The starting design is an antibody Fv that sits across helices and neighboring loops of its target, a DUF5071 domain-containing protein. All structures and binding effects here are computed, so experiments might show something different.

Target: MDIRELIPKHKKDFESIEKLKTLDLEELKLILPELLEWLQDMNWPIAREIQTILLHFPEDLTPHIRRIFRTSDGEWKYWILYSLLTDLPKHILIDLKPDLERINNYPTEDEKSSDLKYIVEDLLQRLE

Starting design: VH: EVQLVQSGAEVKKPGESLKISCKGSGYNLLHYYFGWVRQMPGKGLEWMGIILLLPSKIRYSPSFQGQVTISADKSITTAYLQWSSLKASDTAMYYCARLLGQYYLAYWGQGTLVTVSS VL: DIVMTQTPLSSPVTLGQPASISCRSSQSLQDDYGNTYLSWLQQRPGQPPRLLIYDVSKRFSGVPDRFSGSGAGTDFTLKISRVEAEDVGVYYCMQSLQYPWTFGGGTKVEIK

Binder residues are marked HC (heavy chain) or LC (light chain), and unmarked residues are the target's. Numbering is sequential along each chain.

HC His31 and CDR-H2 cover a helical patch that includes Glu75, Tyr78 and Trp79. HC Tyr33 and CDR-H3 meet the loop bearing Asp41 and Asn43, while the light chain faces a basic loop running from Lys9 to Lys12. Each mutant is compared with the parent, meaning the best design so far.

HC Leu52, in CDR-H2, rests against Trp79. Can the HC Leu52→Arg mutant out-bind the parent?

Prediction: Yes, it can, and it becomes the parent. Arginine keeps the Trp79 contact and adds salt bridges to Asp41 and Glu75. Its long stem probably does leucine's job while its charged tip reaches both acids.

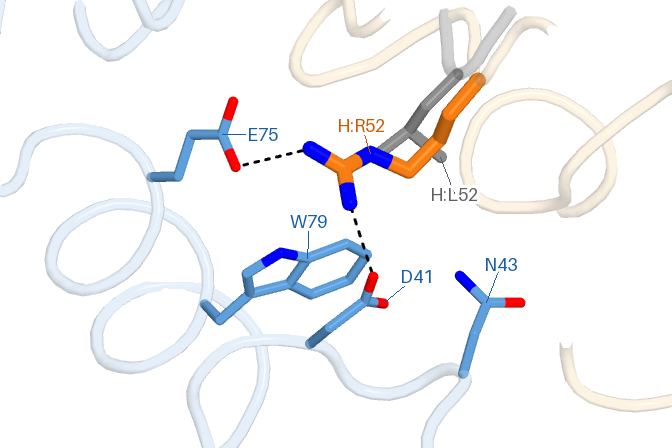
HC Leu52→Arg beside Asp41, Glu75 and Trp79, with the old side chain gray, the new one orange and target residues blue. These views use one predicted model apiece and draw its polar contacts as dashes; some don't hold up in repeat predictions, and the text doesn't count them.

HC Gln102, in CDR-H3, lies against Asn43 and Trp44 and hydrogen-bonds to the latter. Suppose HC Gln102→Thr were introduced. What would happen to binding?

Prediction: Probably little change, so the parent stays. Threonine keeps Asn43 but loses Trp44, while HC Pro55 gains contact with Glu75. The loss and gain may cancel.

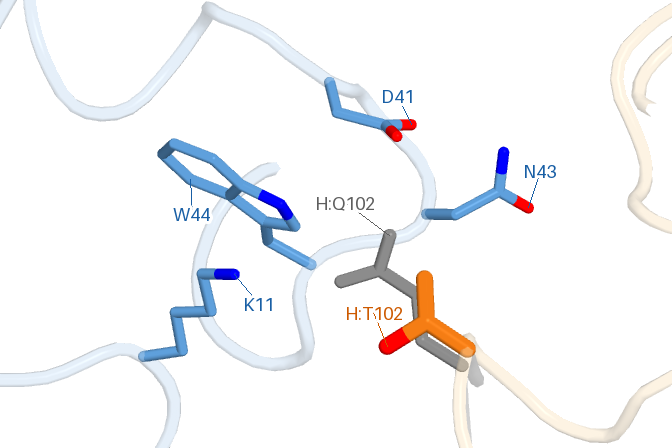
HC Gln102→Thr near Asn43 and Trp44.

HC Tyr33, in CDR-H1, hydrogen-bonds to Asp41 and leans on Asn43. Does HC Tyr33→Gln weaken or strengthen the association?

Prediction: Weakens it greatly. The mutant cannot be placed reliably on the target, so its contacts are unknown. Flexible glutamine probably cannot replace a rigid ring that both packs and positions a hydroxyl.

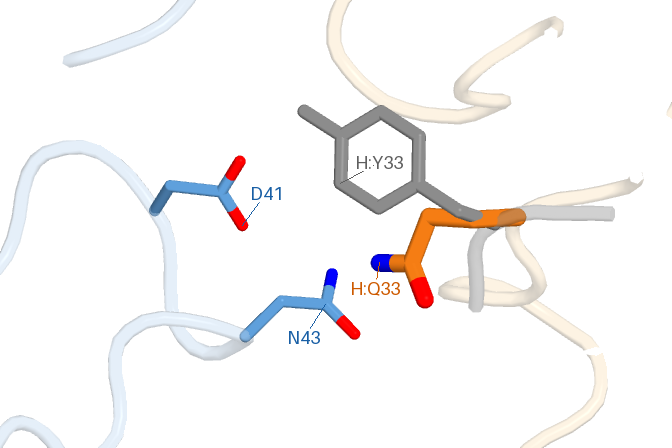
HC Tyr33→Gln, laid onto the parent's pose, near Asp41 and Asn43.

LC Tyr33, in CDR-L1, covers Lys9 and His10 and hydrogen-bonds to the Lys9 backbone. LC Asp55, in CDR-L2, forms a salt bridge with Lys12. Can LC Tyr33→Lys/LC Asp55→Ser out-bind the parent?

Prediction: No, it falls far short, and no trustworthy complex emerges. Adding a positive charge and removing a negative one likely suits this basic loop poorly, though neither swap can be blamed alone.

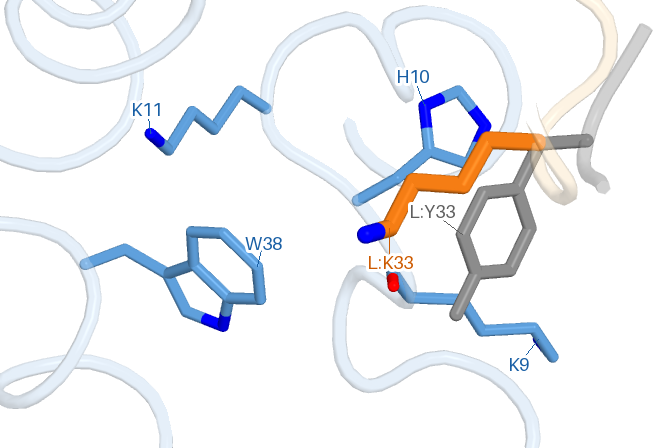
LC Tyr33→Lys, laid onto the parent's pose, near Lys9, His10 and Lys11.

HC Tyr103, in CDR-H3, presses against Lys12 and Pro45. Suppose HC Tyr103→Asp were made. How would binding respond?

Prediction: It would likely improve, and the swap carries forward. Aspartate only grazes Lys12, so direct contacts do not explain the gain. Longer-range attraction to the target's lysines is one possibility.

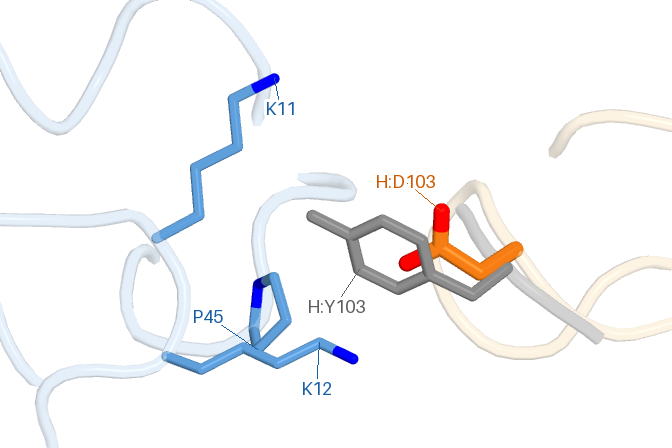
HC Tyr103→Asp near Lys11, Lys12 and Pro45.

HC Tyr32, in CDR-H1, makes only glancing contact with Asn43. Does HC Tyr32→Ile weaken or strengthen the association?

Prediction: Weakens it sharply, leaving the binding mode uncertain. So slight a contact cannot account for this. The ring may instead support the shape of CDR-H1, whose residues on either side both engage the target.

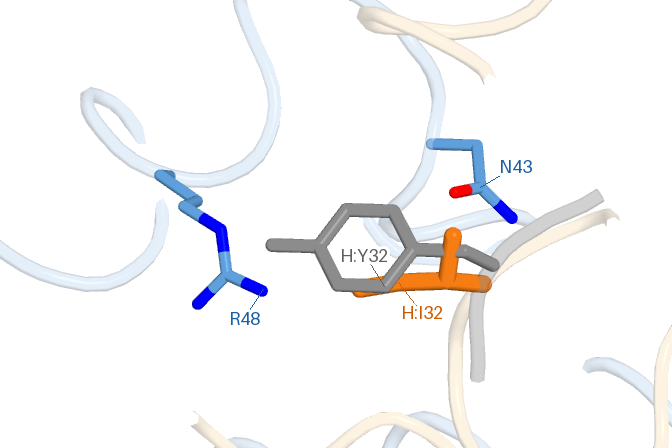
HC Tyr32→Ile near Asn43 and Arg48.

In the current parent, HC Gln102 hydrogen-bonds to Trp44 and has HC Asp103 next door. Can HC Gln102→Thr out-bind this parent?

Prediction: Yes, it can, and it takes over as parent. Threonine hydrogen-bonds to Lys11 and touches Asn43. Lys11 also gains a salt bridge with HC Asp103 and contact with LC Tyr37. The same swap ties when HC Tyr103 is present, so its value probably lies in helping the aspartate engage Lys11.

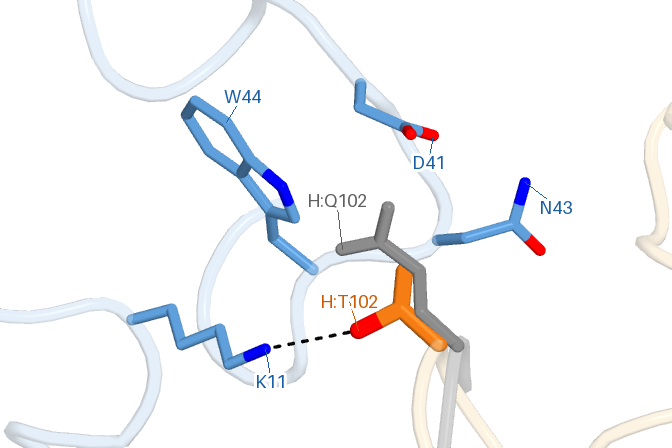
HC Gln102→Thr near Lys11, Asn43 and Trp44.

HC Phe34, in CDR-H1, has no lasting contact with the target, while HC Lys57, in CDR-H2, forms a salt bridge with Glu75. Suppose HC Phe34→Ile/HC Lys57→Arg were introduced. What would happen to binding?

Prediction: It would likely improve, and both swaps are kept. Arginine retains the bridge, isoleucine likewise stays off the target, and HC Pro55 loses contact with Ser114. These contacts do not explain the gain, which could come from either swap or both.

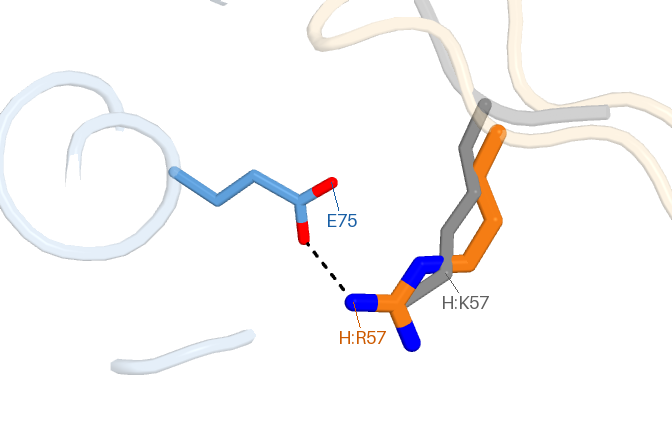
HC Lys57→Arg beside Glu75.

HC Leu54, in CDR-H2, sits against Tyr78. Does HC Leu54→Tyr weaken or strengthen the association?

Prediction: Does neither, so leucine stays. Tyrosine touches Tyr78 and Asp115 and hydrogen-bonds to the backbone of Ser114 and Asp115. Those bonds may merely replace ones made to water, for no net gain.

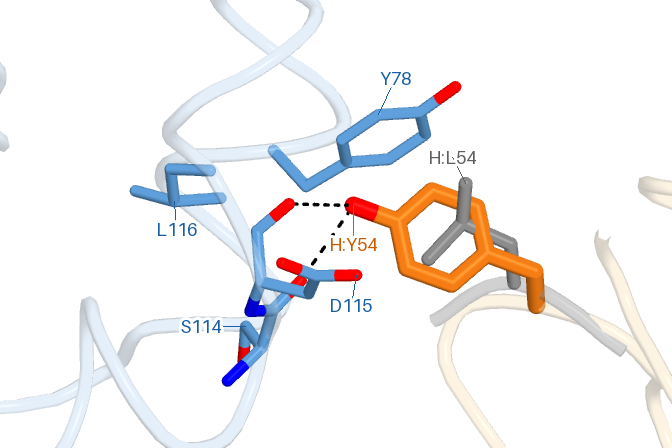
HC Leu54→Tyr near Tyr78, Ser114 and Asp115.

In CDR-H3, HC Gly101 just brushes Asn43, and HC Tyr104 does the same with Lys12. Can HC Gly101→Leu/HC Tyr104→Trp out-bind the parent?

Prediction: No, it falls short. Leucine reaches Pro45, but tryptophan finds no consistent partner. HC Pro55 regains Ser114 and LC Tyr33 bonds to the Lys9 backbone, yet HC Thr102 and HC Asp103 both lose their bonds to Lys11. The added bulk may shift the loop away from that lysine.

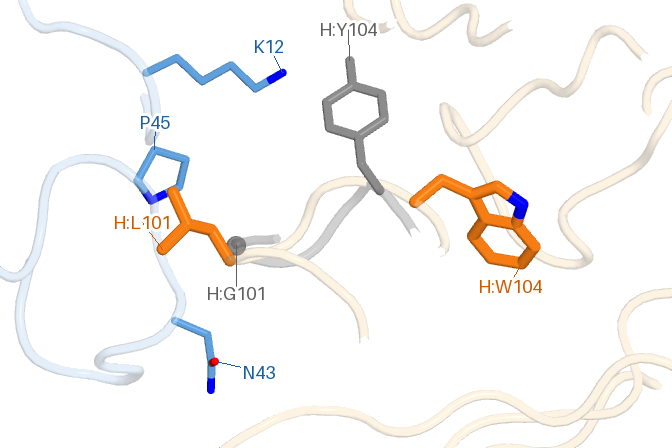
HC Gly101→Leu/HC Tyr104→Trp near Lys12, Asn43 and Pro45.

LC Asn35, in CDR-L1, hydrogen-bonds to His10 and lies along Lys12. Suppose LC Asn35→Asp were made. How would binding respond?

Prediction: Probably little change at all, and the parent stands. The similarly shaped aspartate keeps both contacts. It forms no salt bridge with Lys12, which may be why its charge adds nothing evident.

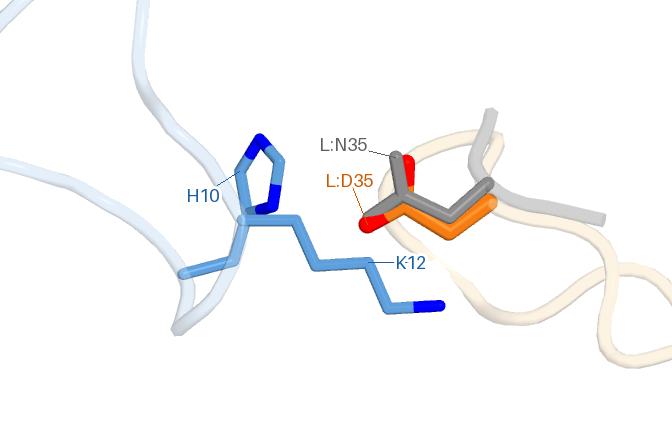
LC Asn35→Asp beside His10 and Lys12.

HC Thr102 hydrogen-bonds to Lys11 and rests on Asn43. Does HC Thr102→Glu weaken or strengthen the association?

Prediction: Does neither, so threonine remains. Glutamate forms a salt bridge with Lys11 and a hydrogen bond with Trp44, but sits near the like-charged Asp41. HC Asp103 loses its own bridge, and LC Tyr33 loses its packing against Lys9. The mutant seems to trade one route to Lys11 for another.

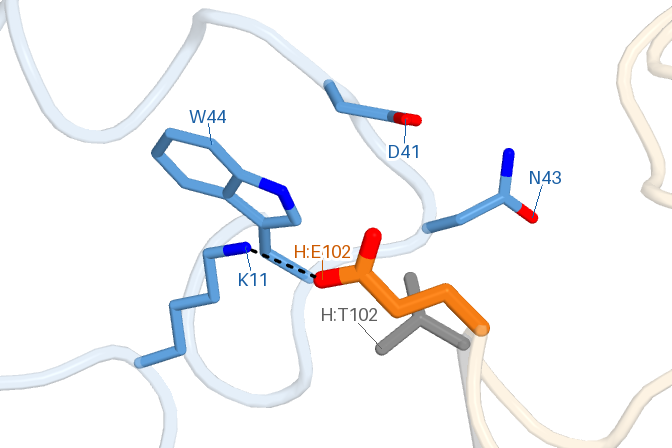
HC Thr102→Glu near Lys11, Asp41 and Trp44.

HC Pro55, in CDR-H2, nestles against Glu75, Tyr78 and Trp79. Can HC Pro55→Phe out-bind the parent?

Prediction: No, it falls far short. Phenylalanine touches Glu75, Tyr78 and Ser114, and HC Arg57 gains packing against Glu75, but both the swapped residue and HC Arg52 lose Trp79. Compact, rigid proline probably lets the loop fit closely there.

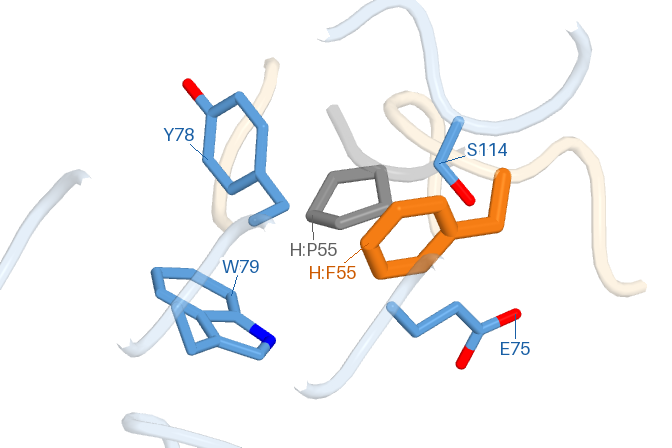
HC Pro55→Phe near Glu75, Tyr78, Trp79 and Ser114.

HC Arg52 bridges Asp41 and Glu75 while touching Trp79, and LC Asn35 engages His10 and Lys12. Suppose HC Arg52→Leu/LC Asn35→Ser were introduced. What would happen to binding?

Prediction: It would probably weaken. Leucine keeps only Trp79 and serine scarcely reaches His10 or Lys12, although HC Arg57 picks up a bridge to Asp41. The earlier single swap at HC position 52 suggests that losing arginine contributes, while serine's share is unknown.

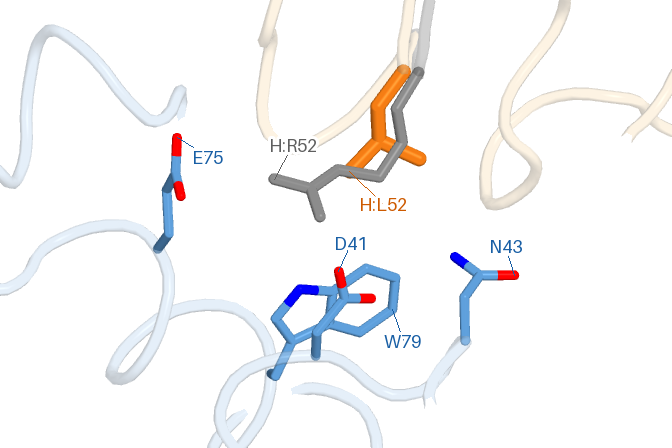
HC Arg52→Leu near Asp41, Glu75 and Trp79.

HC Leu54 contacts Tyr78, and LC Asn35 bonds to His10 alongside Lys12 in the light chain, while between these patches HC Tyr33 bonds to Asp41 and covers Asn43. Does HC Tyr33→His weaken or strengthen the association?

Prediction: Weakens it greatly. Histidine hardly reaches Asp41 or Asn43. Together with the glutamine mutant, this suggests that the position needs tyrosine's full length and hydroxyl, and that a ring or polar group alone is insufficient.

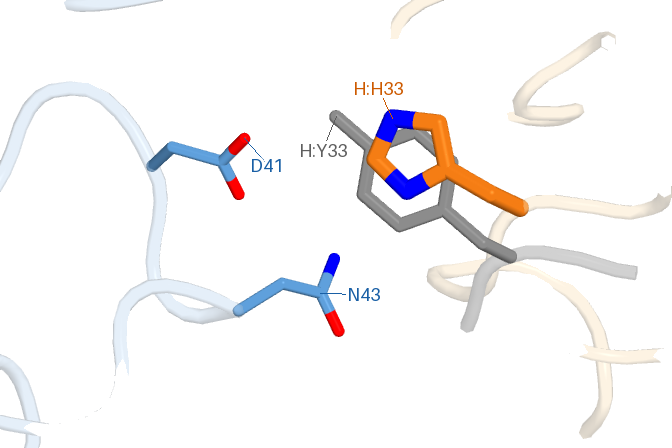
HC Tyr33→His beside Asp41 and Asn43.

HC Leu54 leans on Tyr78, and LC Asn35 meets His10 and Lys12. Can HC Leu54→Phe/LC Asn35→Lys out-bind the parent?

Prediction: No, it falls far short, with no dependable placement on the target. Since tyrosine is tolerated at HC position 54, repulsion between the new lysine and Lys12 is the likelier cause, though neither swap is tested alone.

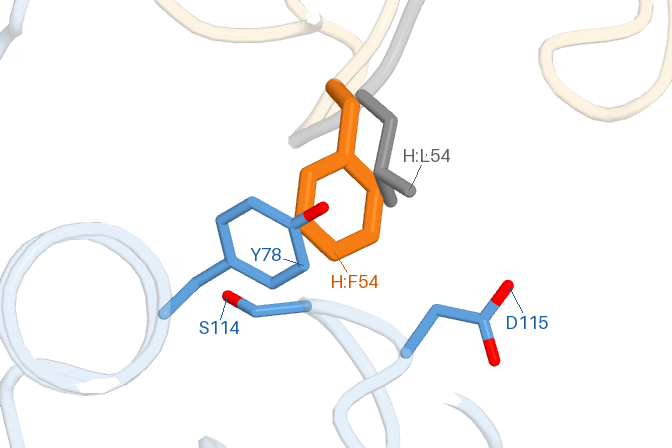
HC Leu54→Phe, laid onto the parent's pose, near Tyr78, Ser114 and Asp115.

The best design overall carries HC Phe34→Ile/HC Leu52→Arg/HC Lys57→Arg/HC Gln102→Thr/HC Tyr103→Asp, with the light chain unchanged. It is predicted to bind far better than the start, and its interface is modelled with confidence.

Final design: VH: EVQLVQSGAEVKKPGESLKISCKGSGYNLLHYYIGWVRQMPGKGLEWMGIIRLLPSRIRYSPSFQGQVTISADKSITTAYLQWSSLKASDTAMYYCARLLGTDYLAYWGQGTLVTVSS VL: DIVMTQTPLSSPVTLGQPASISCRSSQSLQDDYGNTYLSWLQQRPGQPPRLLIYDVSKRFSGVPDRFSGSGAGTDFTLKISRVEAEDVGVYYCMQSLQYPWTFGGGTKVEIK

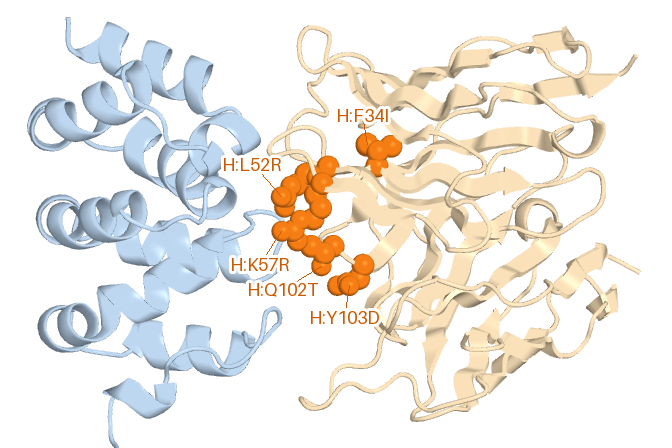
The final complex, with the target pale blue, the binder pale orange and side chains that differ from the start as orange spheres.

For this target, the predictions favor matching charge patch by patch. Asp41 and Glu75 call for long positive side chains, with HC Arg52 reaching both and HC Arg57 joining at Glu75, while framework HC Lys74 pairs with Asp115. The basic loop suits acidic and small polar partners: HC Thr102 and HC Asp103 at Lys11, LC Asn35 at His10 and LC Asp55 at Lys12, with LC Tyr33 and LC Tyr37 packed alongside.

The predictions also favor keeping tyrosine at HC positions 32 and 33, and proline at HC position 55, which joins HC His31 and HC Leu54 on the target's aromatic patch. They argue against shortening HC Tyr33 or putting a large ring in place of HC Pro55. Less certainly, because those swaps come in pairs, they disfavor extra bulk in CDR-H3 and lysines facing the basic loop.